# Minibinder substitutions on a Methanoregulaceae PAS domain

A tyrosine on one of the target's helices is the most distinctive feature of this site: a broad aromatic ring with a polar hydroxyl, edged by greasy side chains. The target is a PAS domain-containing protein from Methanoregulaceae, and the binder is a 64-residue minibinder with three helices. No binding was measured for this page: the structures and the effects of every substitution are computer predictions.

Target sequence: MKIICSFCNTVISPGRSAEDQVSHGVCKYCYTRILTEYGFNLKKFLNMLEAPVFLVDEDVNIIAANSLALAAVNKPIEETTGHICGDVLECINAFLPEGCGKTPNCPDCTIRTSVNETYKTGTQTNRRPTDIIRKNGESEETARLLVSTRKDGSVVLLTLEFCAGV

Starting binder sequence: SPRFMRKLRKVLIEYRERLFLELIKEKQGENSEDVKLSPQLLKMIRDDVESMPDEEVLEIFYGN

Predicted structure:
Amino acid sequence: MKIICSFCNTVISPGRSAEDQVSHGVCKYCYTRILTEYGFNLKKFLNMLEAPVFLVDEDVNIIAANSLALAAVNKPIEETTGHICGDVLECINAFLPEGCGKTPNCPDCTIRTSVNETYKTGTQTNRRPTDIIRKNGESEETARLLVSTRKDGSVVLLTLEFCAGV
Amino acid sequence: SPRFMRKLRKVLIEYRERLFLELIKEKQGENSEDVKLSPQLLKMIRDDVESMPDEEVLEIFYGN
């Protein structure tokens, strides 16, 4: 198979010209140029979104969070990344010995079930209402959320809209 | 943790694949629905990201 650069048309691999199907690759020069020009910055992408957004894996471990999400949970980024969602939200189930995701209450968790559904099926979820009970100092409070999920390759974009009045 | 860093690298690979896919589709116009990334490009992206020091990966995700 002949491989040509999609951006500058240089031949990357000649193949057998008489029989050849053409595949579109990228040469090293254009690869470097494009990454320099377009640079990936997940933080900037997530901050363009107008809601609290977490990037999570299939077990709802936090991979990234935008500024609105960090403000909503009142935590710096280093206290969110690598932690499971329940610990970050301070869900009361996360304080049980079993931990987030493994308590008797967690099979019905709207956040976990929505993430799992989206991860397994690719189907997005949109603004599913739920109440979670969070620690607030020595007391507990109910937070009402709208949960949206969208699959993004091997991870899920988890949008949490915190409703006023709870 | 090594598990967490593997997940970050996987996410970075997927985002770079998406970037190149969208740019290649833009150049091909009407034929964009049939566009696939070549195995050559997929390997280049994977090798580049897997060879990065953890420090560089973290800077890409969390740097200012």
């Amino acid at each position: 198979m002949k491989i040509i650069c999609s951006f500058c048309n240089t031949v990357i691999s000649p193949g057998r010209s008489a029989e050849d199907q053409v595949s579109h690759g990228v040469c090293k020069y254009c690869y470097t140029r494009i990454l320099t020009e377009y640079g990936f910055n997940l933080k900037k992408f997530l901050n363009m979104l107008e809601a609290p957004v977490f990037l999570v894996d299939e077990d709802v471990n936090i991979i990234a969070a935008n500024s609105l999400a960090l403000a909503a949970v009142n935590k710096p980024i280093e206290e969110t990344t690598g932690h499971i969602c329940g610990d970050v939200l301070e869900c009361i189930n996360a304080f049980l010995p079993e931990g987030c995701g493994k308590t008797p209450n967690c099979p019905d968790c709207t956040i976990r079930t929505s993430v799992n559904e989206t991860y397994k099926t690719g189907t997005q979820t949109n603004r599913r209402p739920t109440d979670i009970i969070r620690k607030n100092g020595e007391s507990e409070e109910t937070a009402r959320l709208l949960v949206s999920t969208r699959k993004d390759g091997s991870v899920v974009l988890l949008t949490l809209e915190f409703c006023a009045g709870v | 943790s090594p598990r967490f860093m593997r997940k970050l690298r996987k996410v970075l690979i997927e985002y770079r694949e998406r970037l190149f896919l969208e740019l290649i589709k833009e150049k091909q116009g009407e034929n964009s629905e049939d566009v696939k990334l070549s195995p050559q490009l997929l390997k280049m992206i994977r090798d580049d990201v897997e060879s990065m020091p953890d420090e560089e990966v973290l800077e890409i995700f969390y740097g200012n």

The tyrosine is target Y31. In the starting model, binder F20 (helix 1) and M44, I45 and D48 (helix 2) all met it. Helix 1 also ran past target D57, D152 and S154, while helix 3 lay near target L42 and I63. Each mutant below was compared with the parent, the best design up to that point. The starting binder was the first parent.

## 1. I24L + Q40H

I24, on helix 1, touched target S6 and F7. Q40, on helix 2, packed against target I12 and hydrogen-bonded to the backbone of V26. The double mutant was predicted to be neutral, so the parent stayed. L24 kept F7 but not S6, and H40 lost the hydrogen bond while resting on I3 and I12. Leucine is as greasy as isoleucine, which probably explains the tolerance at 24.

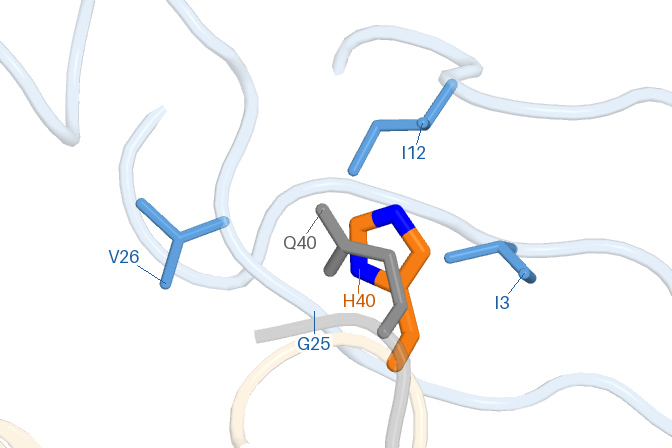
Close-up of Q40H near target I3, I12, G25 and V26, with the old side chain gray, the new one orange and the target's residues blue. Throughout, dashed lines are the polar contacts of just the one model drawn; the discussion ignores those that don't recur across predictions.

## 2. R18Q + I24L

R18, on helix 1, formed a salt bridge with target D152; I24 again sat on S6 and F7. Binding was predicted to be essentially unchanged, and neither substitution was kept. Q18 made no lasting contact with the target, and L24 held on to F7. Glutamine has no charge to pair with D152, so the salt bridge seemingly added little in the model.

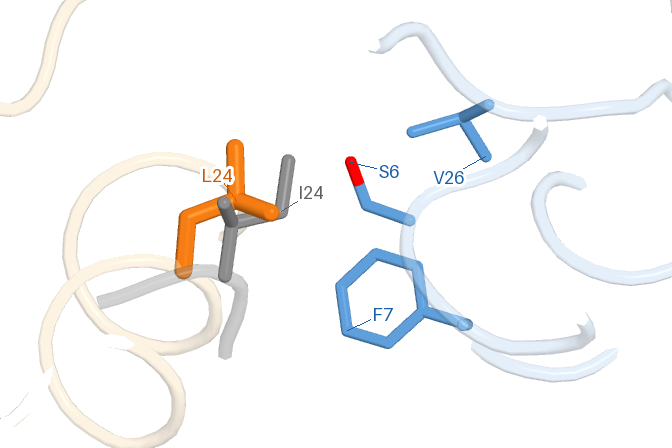
Close-up of I24L near target S6, F7 and V26.

## 3. Q40H + M44Q

Both substitutions were on helix 2, where Q40 touched target I12 and the V26 backbone and M44 lay against Y31. This mutant, too, was predicted to be neutral, and the parent was retained. H40 now met I3, while Q44 stayed on Y31 and hydrogen-bonded to the V26 backbone. The polar contact lost at 40 was regained at 44, which may be why little changed.

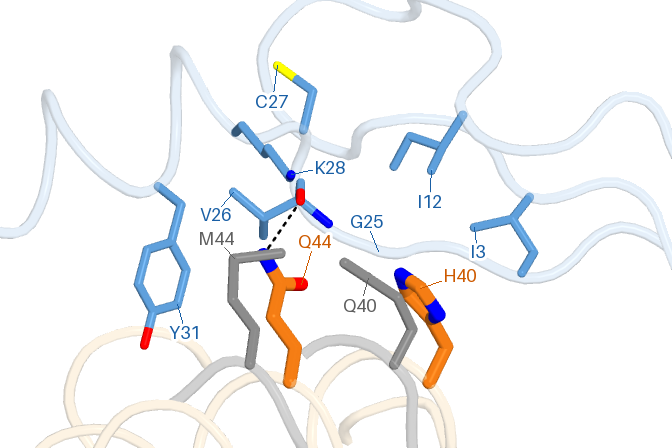
Close-up of Q40H and M44Q near target I3, I12, G25, V26, C27, K28 and Y31.

## 4. F4L + Y62F

F4, near the start of helix 1, packed on target T81 and G82. Y62, on helix 3, hydrogen-bonded to the backbone of I63 and touched I77 and T81. No real change in binding was predicted, and the parent stood. L4 kept only T81; F62 lost the hydrogen bond along with its hydroxyl, but added A64 to its packing. That extra greasy contact may have offset the loss.

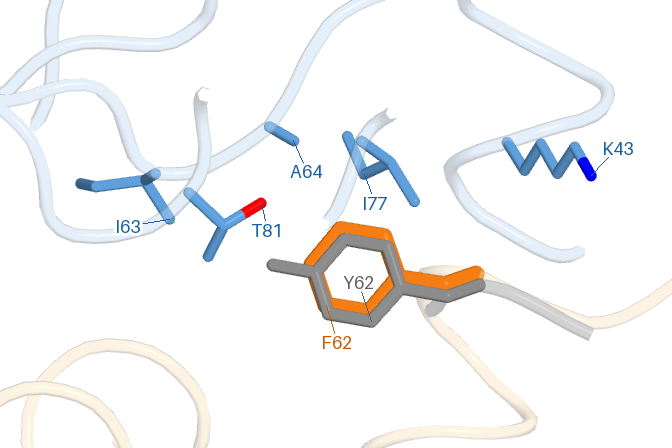
Close-up of Y62F near target K43, I63, A64, I77 and T81.

## 5. F20L + I45Y

F20, at the middle of helix 1, filled a pocket formed by target F7, V26, Y31, I34 and L35. I45, on helix 2, packed on Y31. The pair was predicted to diminish binding severely, and the parent was kept. The model gave no trustworthy placement for either new side chain, so contacts cannot explain the loss or divide it between the two.

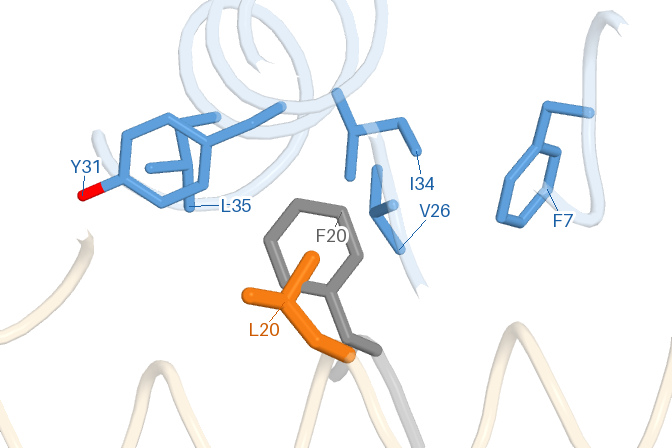
Close-up of F20L near target F7, V26, Y31, I34 and L35.

## 6. Q40H

Here the helix 2 substitution was tested alone, replacing the glutamine that touched target I12 and hydrogen-bonded to the V26 backbone. It was predicted to be neutral and was not carried forward. H40 kept I12 but not the hydrogen bond. Histidine is also polar and of similar bulk, which probably let it stand in for glutamine.

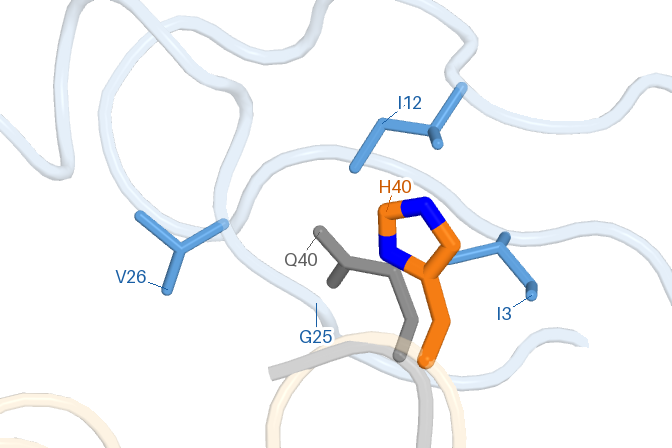
Close-up of Q40H near target I3, I12, G25 and V26.

## 7. Y15P + R18Y

Both positions are on helix 1: Y15 packed on target F40, and R18 paired with D152. The mutant showed a predicted loss, and the parent remained in place. Neither P15 nor Y18 made a lasting contact, and the nearby K10 lost S154. Proline fits poorly inside a helix, so Y15P is the likelier culprit, though the two were not separated.

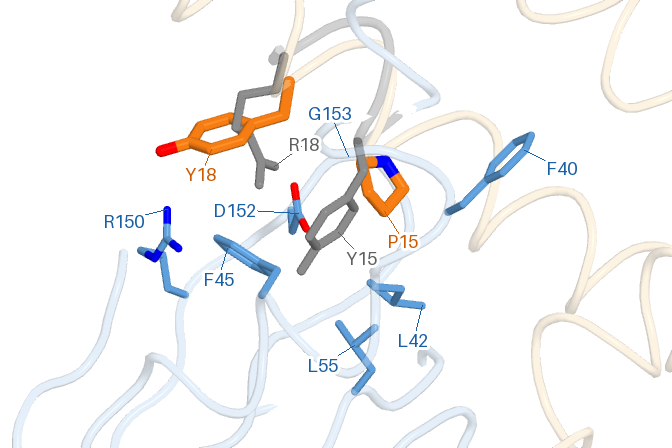
Close-up of Y15P and R18Y near target F40, L42, F45, L55, R150, D152 and G153.

## 8. L23F + Q40G

L23, on helix 1, touched target F7, I34 and Y38, while Q40, on helix 2, contacted I12 and the V26 backbone. Together the substitutions were predicted to be deleterious, and the parent was unchanged. F23 kept all three of its neighbors, but G40 touched nothing. Glycine has no side chain to offer and loosens helices, which may account for the loss; F23 cannot be ruled out.

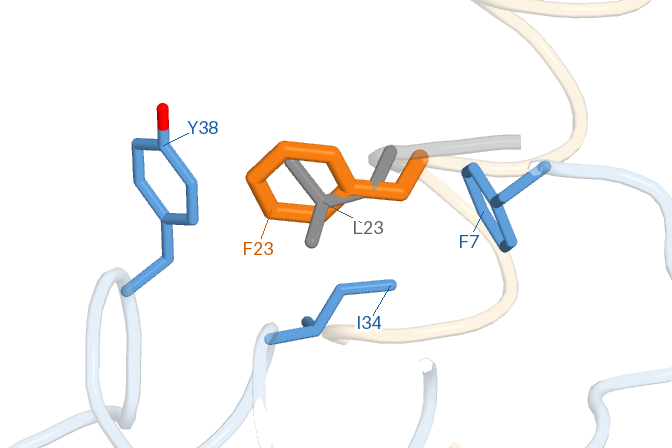
Close-up of L23F near target F7, I34 and Y38.

## 9. F4Y + Y62F

F4 packed on target T81 and G82, and Y62 hydrogen-bonded to the I63 backbone while touching I77 and T81. The double mutant was predicted to boost binding, and both substitutions passed into the new parent. Y4 kept T81 and G82, added I63 and hydrogen-bonded to its backbone; F62 moved onto A64. Tyrosine's hydroxyl probably helped at position 4, since F4L with the same Y62F had been neutral.

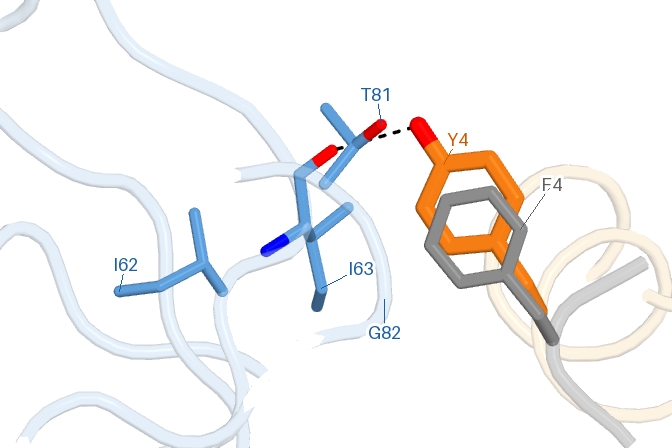
Close-up of F4Y near target I62, I63, T81 and G82.

## 10. F61V

F61, on helix 3, packed on target L42, and its backbone hydrogen-bonded with the backbones of L42 and K43. Substituting valine brought a predicted gain, and V61 joined the parent. Its listed contacts were the same as before, while V11 on helix 1 picked up L55. The contacts at 61 therefore do not explain the gain; a smaller greasy side chain may simply have fitted better.

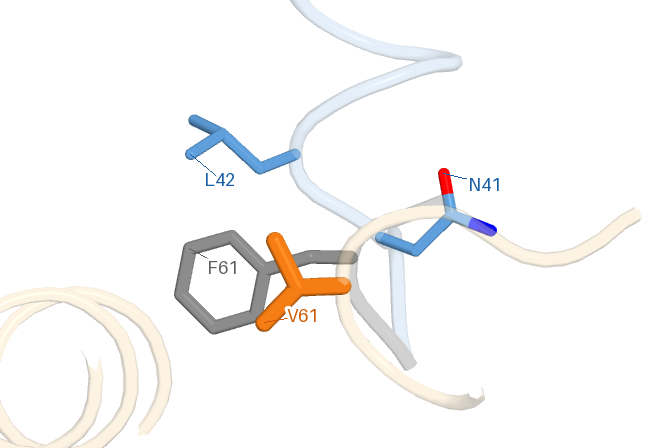
Close-up of F61V near target N41 and L42.

## 11. Q28E + I45K

Q28, near the end of helix 1, had no lasting contact with the target; I45, on helix 2, packed on target Y31. A large predicted loss followed, leaving the parent as it was. E28 reached H24, but K45 made only slight contact with Y31. Swapping a greasy side chain for a charged one against the aromatic ring is a plausible cause, though Q28E was not tested alone.

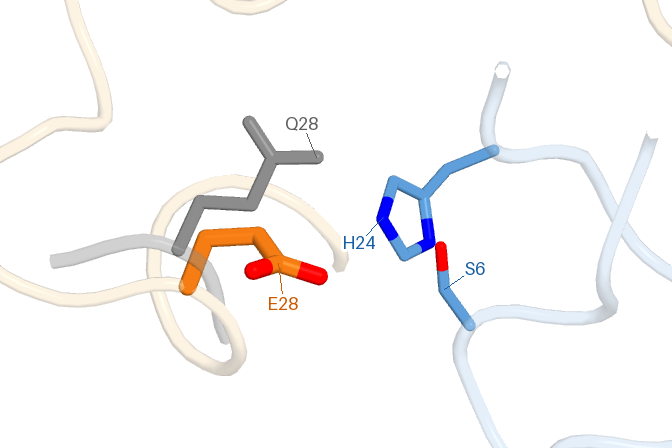
Close-up of Q28E near target S6 and H24.

## 12. E14S + F20V

Both substitutions were on helix 1. E14 packed on target S154 and hydrogen-bonded to its side chain and backbone, and F20 filled the pocket of F7, V26, Y31, I34 and L35. Binding was predicted to drop sharply, and neither change was kept. S14 only grazed G153 and S154, while V20 held Y31 alone. Both new side chains are smaller, which probably left gaps; their shares are unknown.

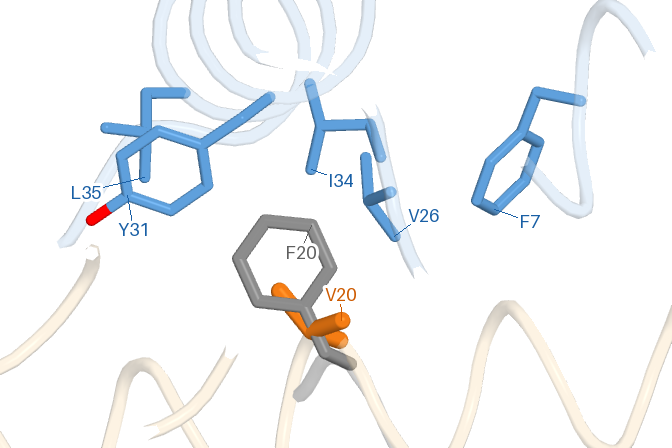
Close-up of F20V near target F7, V26, Y31, I34 and L35.

## 13. E14N + I45P

E14 hydrogen-bonded to target S154 from helix 1, and I45 packed on Y31 from helix 2. This combination was predicted to be deleterious, so the parent was retained. N14 had only light contact with G153 and S154, whereas P45 still packed on Y31. Asparagine's shorter, uncharged side chain and proline's poor fit within a helix could each have contributed.

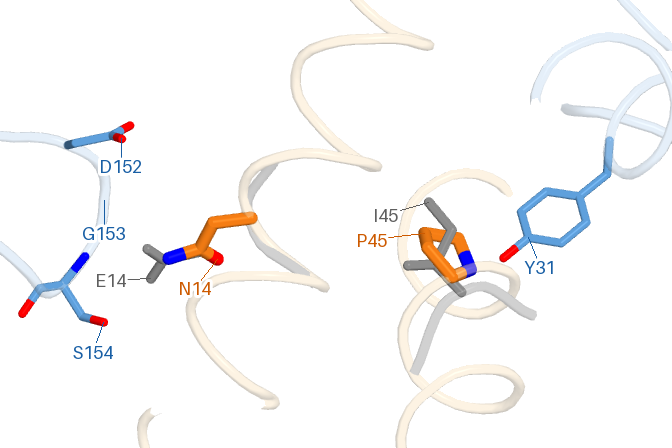
Close-up of E14N and I45P near target Y31, D152, G153 and S154.

## 14. E22Q + V61L

E22, on helix 1, had no lasting contact with the target. V61, on helix 3, packed on target L42 and shared backbone hydrogen bonds with L42 and K43. The mutant was predicted to be beneficial, and both substitutions entered the parent. Q22 remained without contact, while L61 kept its earlier contacts and added F40. Leucine's larger greasy surface may explain the gain, but E22Q was never tested separately.

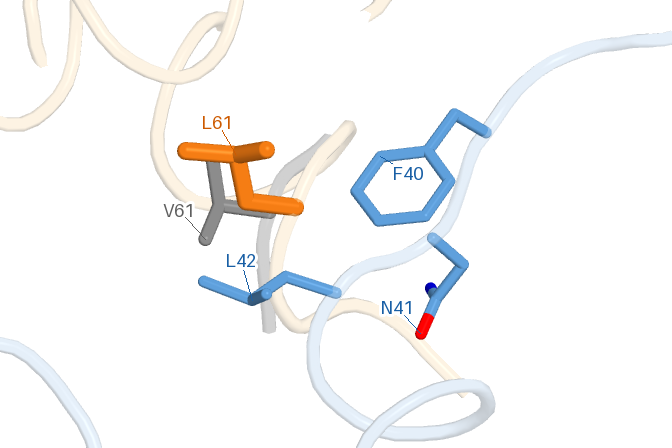
Close-up of V61L near target F40, N41 and L42.

## 15. Y4A

Y4, on helix 1, hydrogen-bonded to the backbone of target I63 and packed on I63 and T81. Cutting it back to alanine was predicted to diminish binding greatly, and the parent kept its tyrosine. A4 made no lasting contact. With no other substitution present, the loss belongs to this position, most likely because alanine has neither the ring nor the hydroxyl.

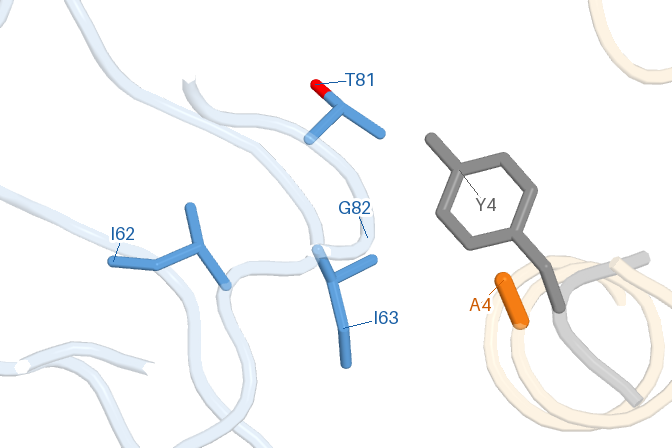
Close-up of Y4A near target I62, I63, T81 and G82.

## 16. K7I + F20L

K7, on helix 1, formed a salt bridge with target D57, and F20 sat among F7, V26, Y31, I34 and L35. There was a predicted loss, and the parent went unaltered. I7 packed on I63 instead, and L20 kept only Y31 and I34. Isoleucine cannot pair with D57, and leucine fills less space than phenylalanine; either could be responsible.

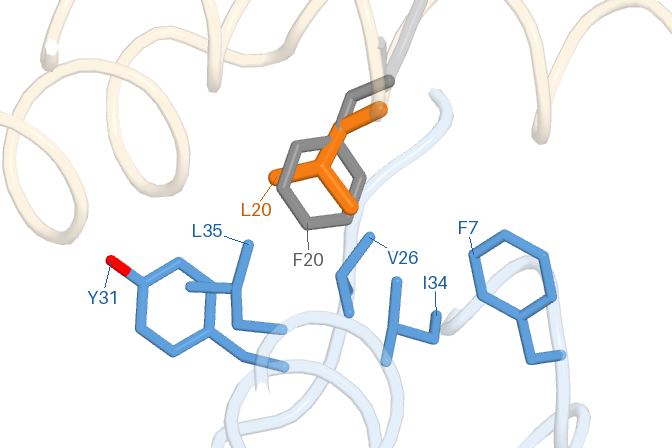
Close-up of F20L near target F7, V26, Y31, I34 and L35.

## 17. R18K

R18, on helix 1, formed a salt bridge with target D152. Lysine in its place was predicted to be neutral, and the parent kept arginine. K18 made the same salt bridge, as expected when one positive charge replaces another.

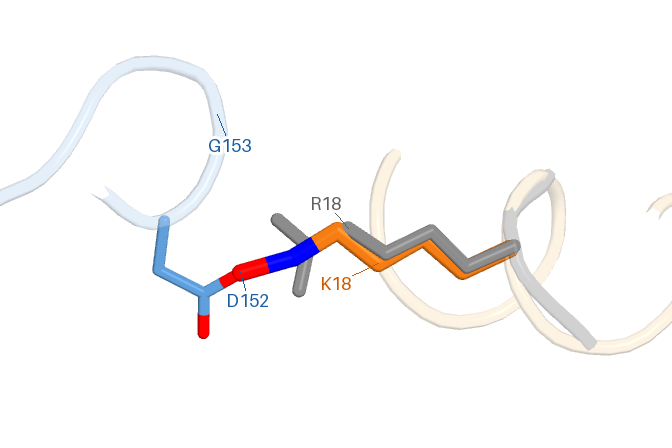
Close-up of R18K near target D152 and G153.

## The final design

The best design overall was the parent set by E22Q + V61L. Relative to the starting binder it carried F4Y, E22Q, F61L and Y62F, and it was predicted to bind far better.

Final binder sequence: SPRYMRKLRKVLIEYRERLFLQLIKEKQGENSEDVKLSPQLLKMIRDDVESMPDEEVLEILFGN

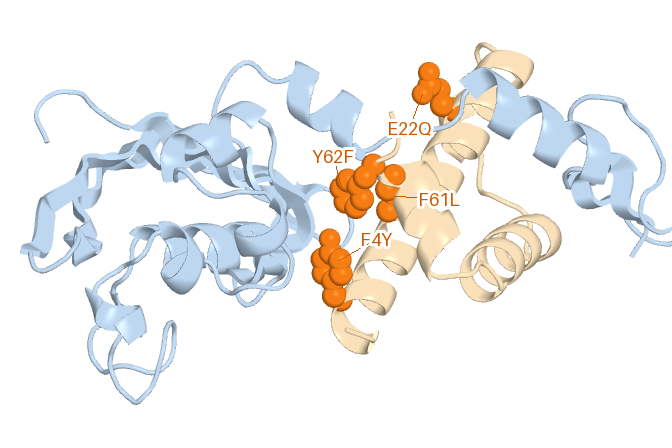
The whole final complex, with the target pale blue, the binder pale orange and the side chains that differ from the start shown as orange spheres.

## What this target wants from a binder

The predictions favored tyrosine at binder position 4, where a ring could pack on target I63 and T81 and a hydroxyl could reach the I63 backbone. This was the best-isolated lesson: alanine alone was costly, and leucine did not match tyrosine's gain.

At position 20 they favored phenylalanine, large enough to fill the pocket around target Y31. Leucine and valine appeared only in losing mutants, though always beside another substitution. Position 45 seemed to want a greasy side chain on Y31; tyrosine, lysine and proline all came with losses, again never alone.

Position 61 suited a mid-sized aliphatic side chain against target L42. Valine improved on phenylalanine by itself, while leucine's further gain arrived with E22Q. Phenylalanine at 62 was acceptable, and was part of a gain once tyrosine occupied position 4.

Glutamate at 14, near target S154, and lysine at 7, opposite D57, look worth keeping, but their replacements were tested only in pairs. Positions 18, 24 and 40 were more forgiving: lysine at 18 and histidine at 40 were neutral alone, and leucine at 24 was neutral in pairs. Even glutamine at 18 was tolerated, so the D152 salt bridge appears dispensable.

The predictions advise against trimming position 4, shrinking position 20 or placing a charge against Y31. Proline within the helices and glycine at 40 are also best avoided, with the caution that each was tested only in combination.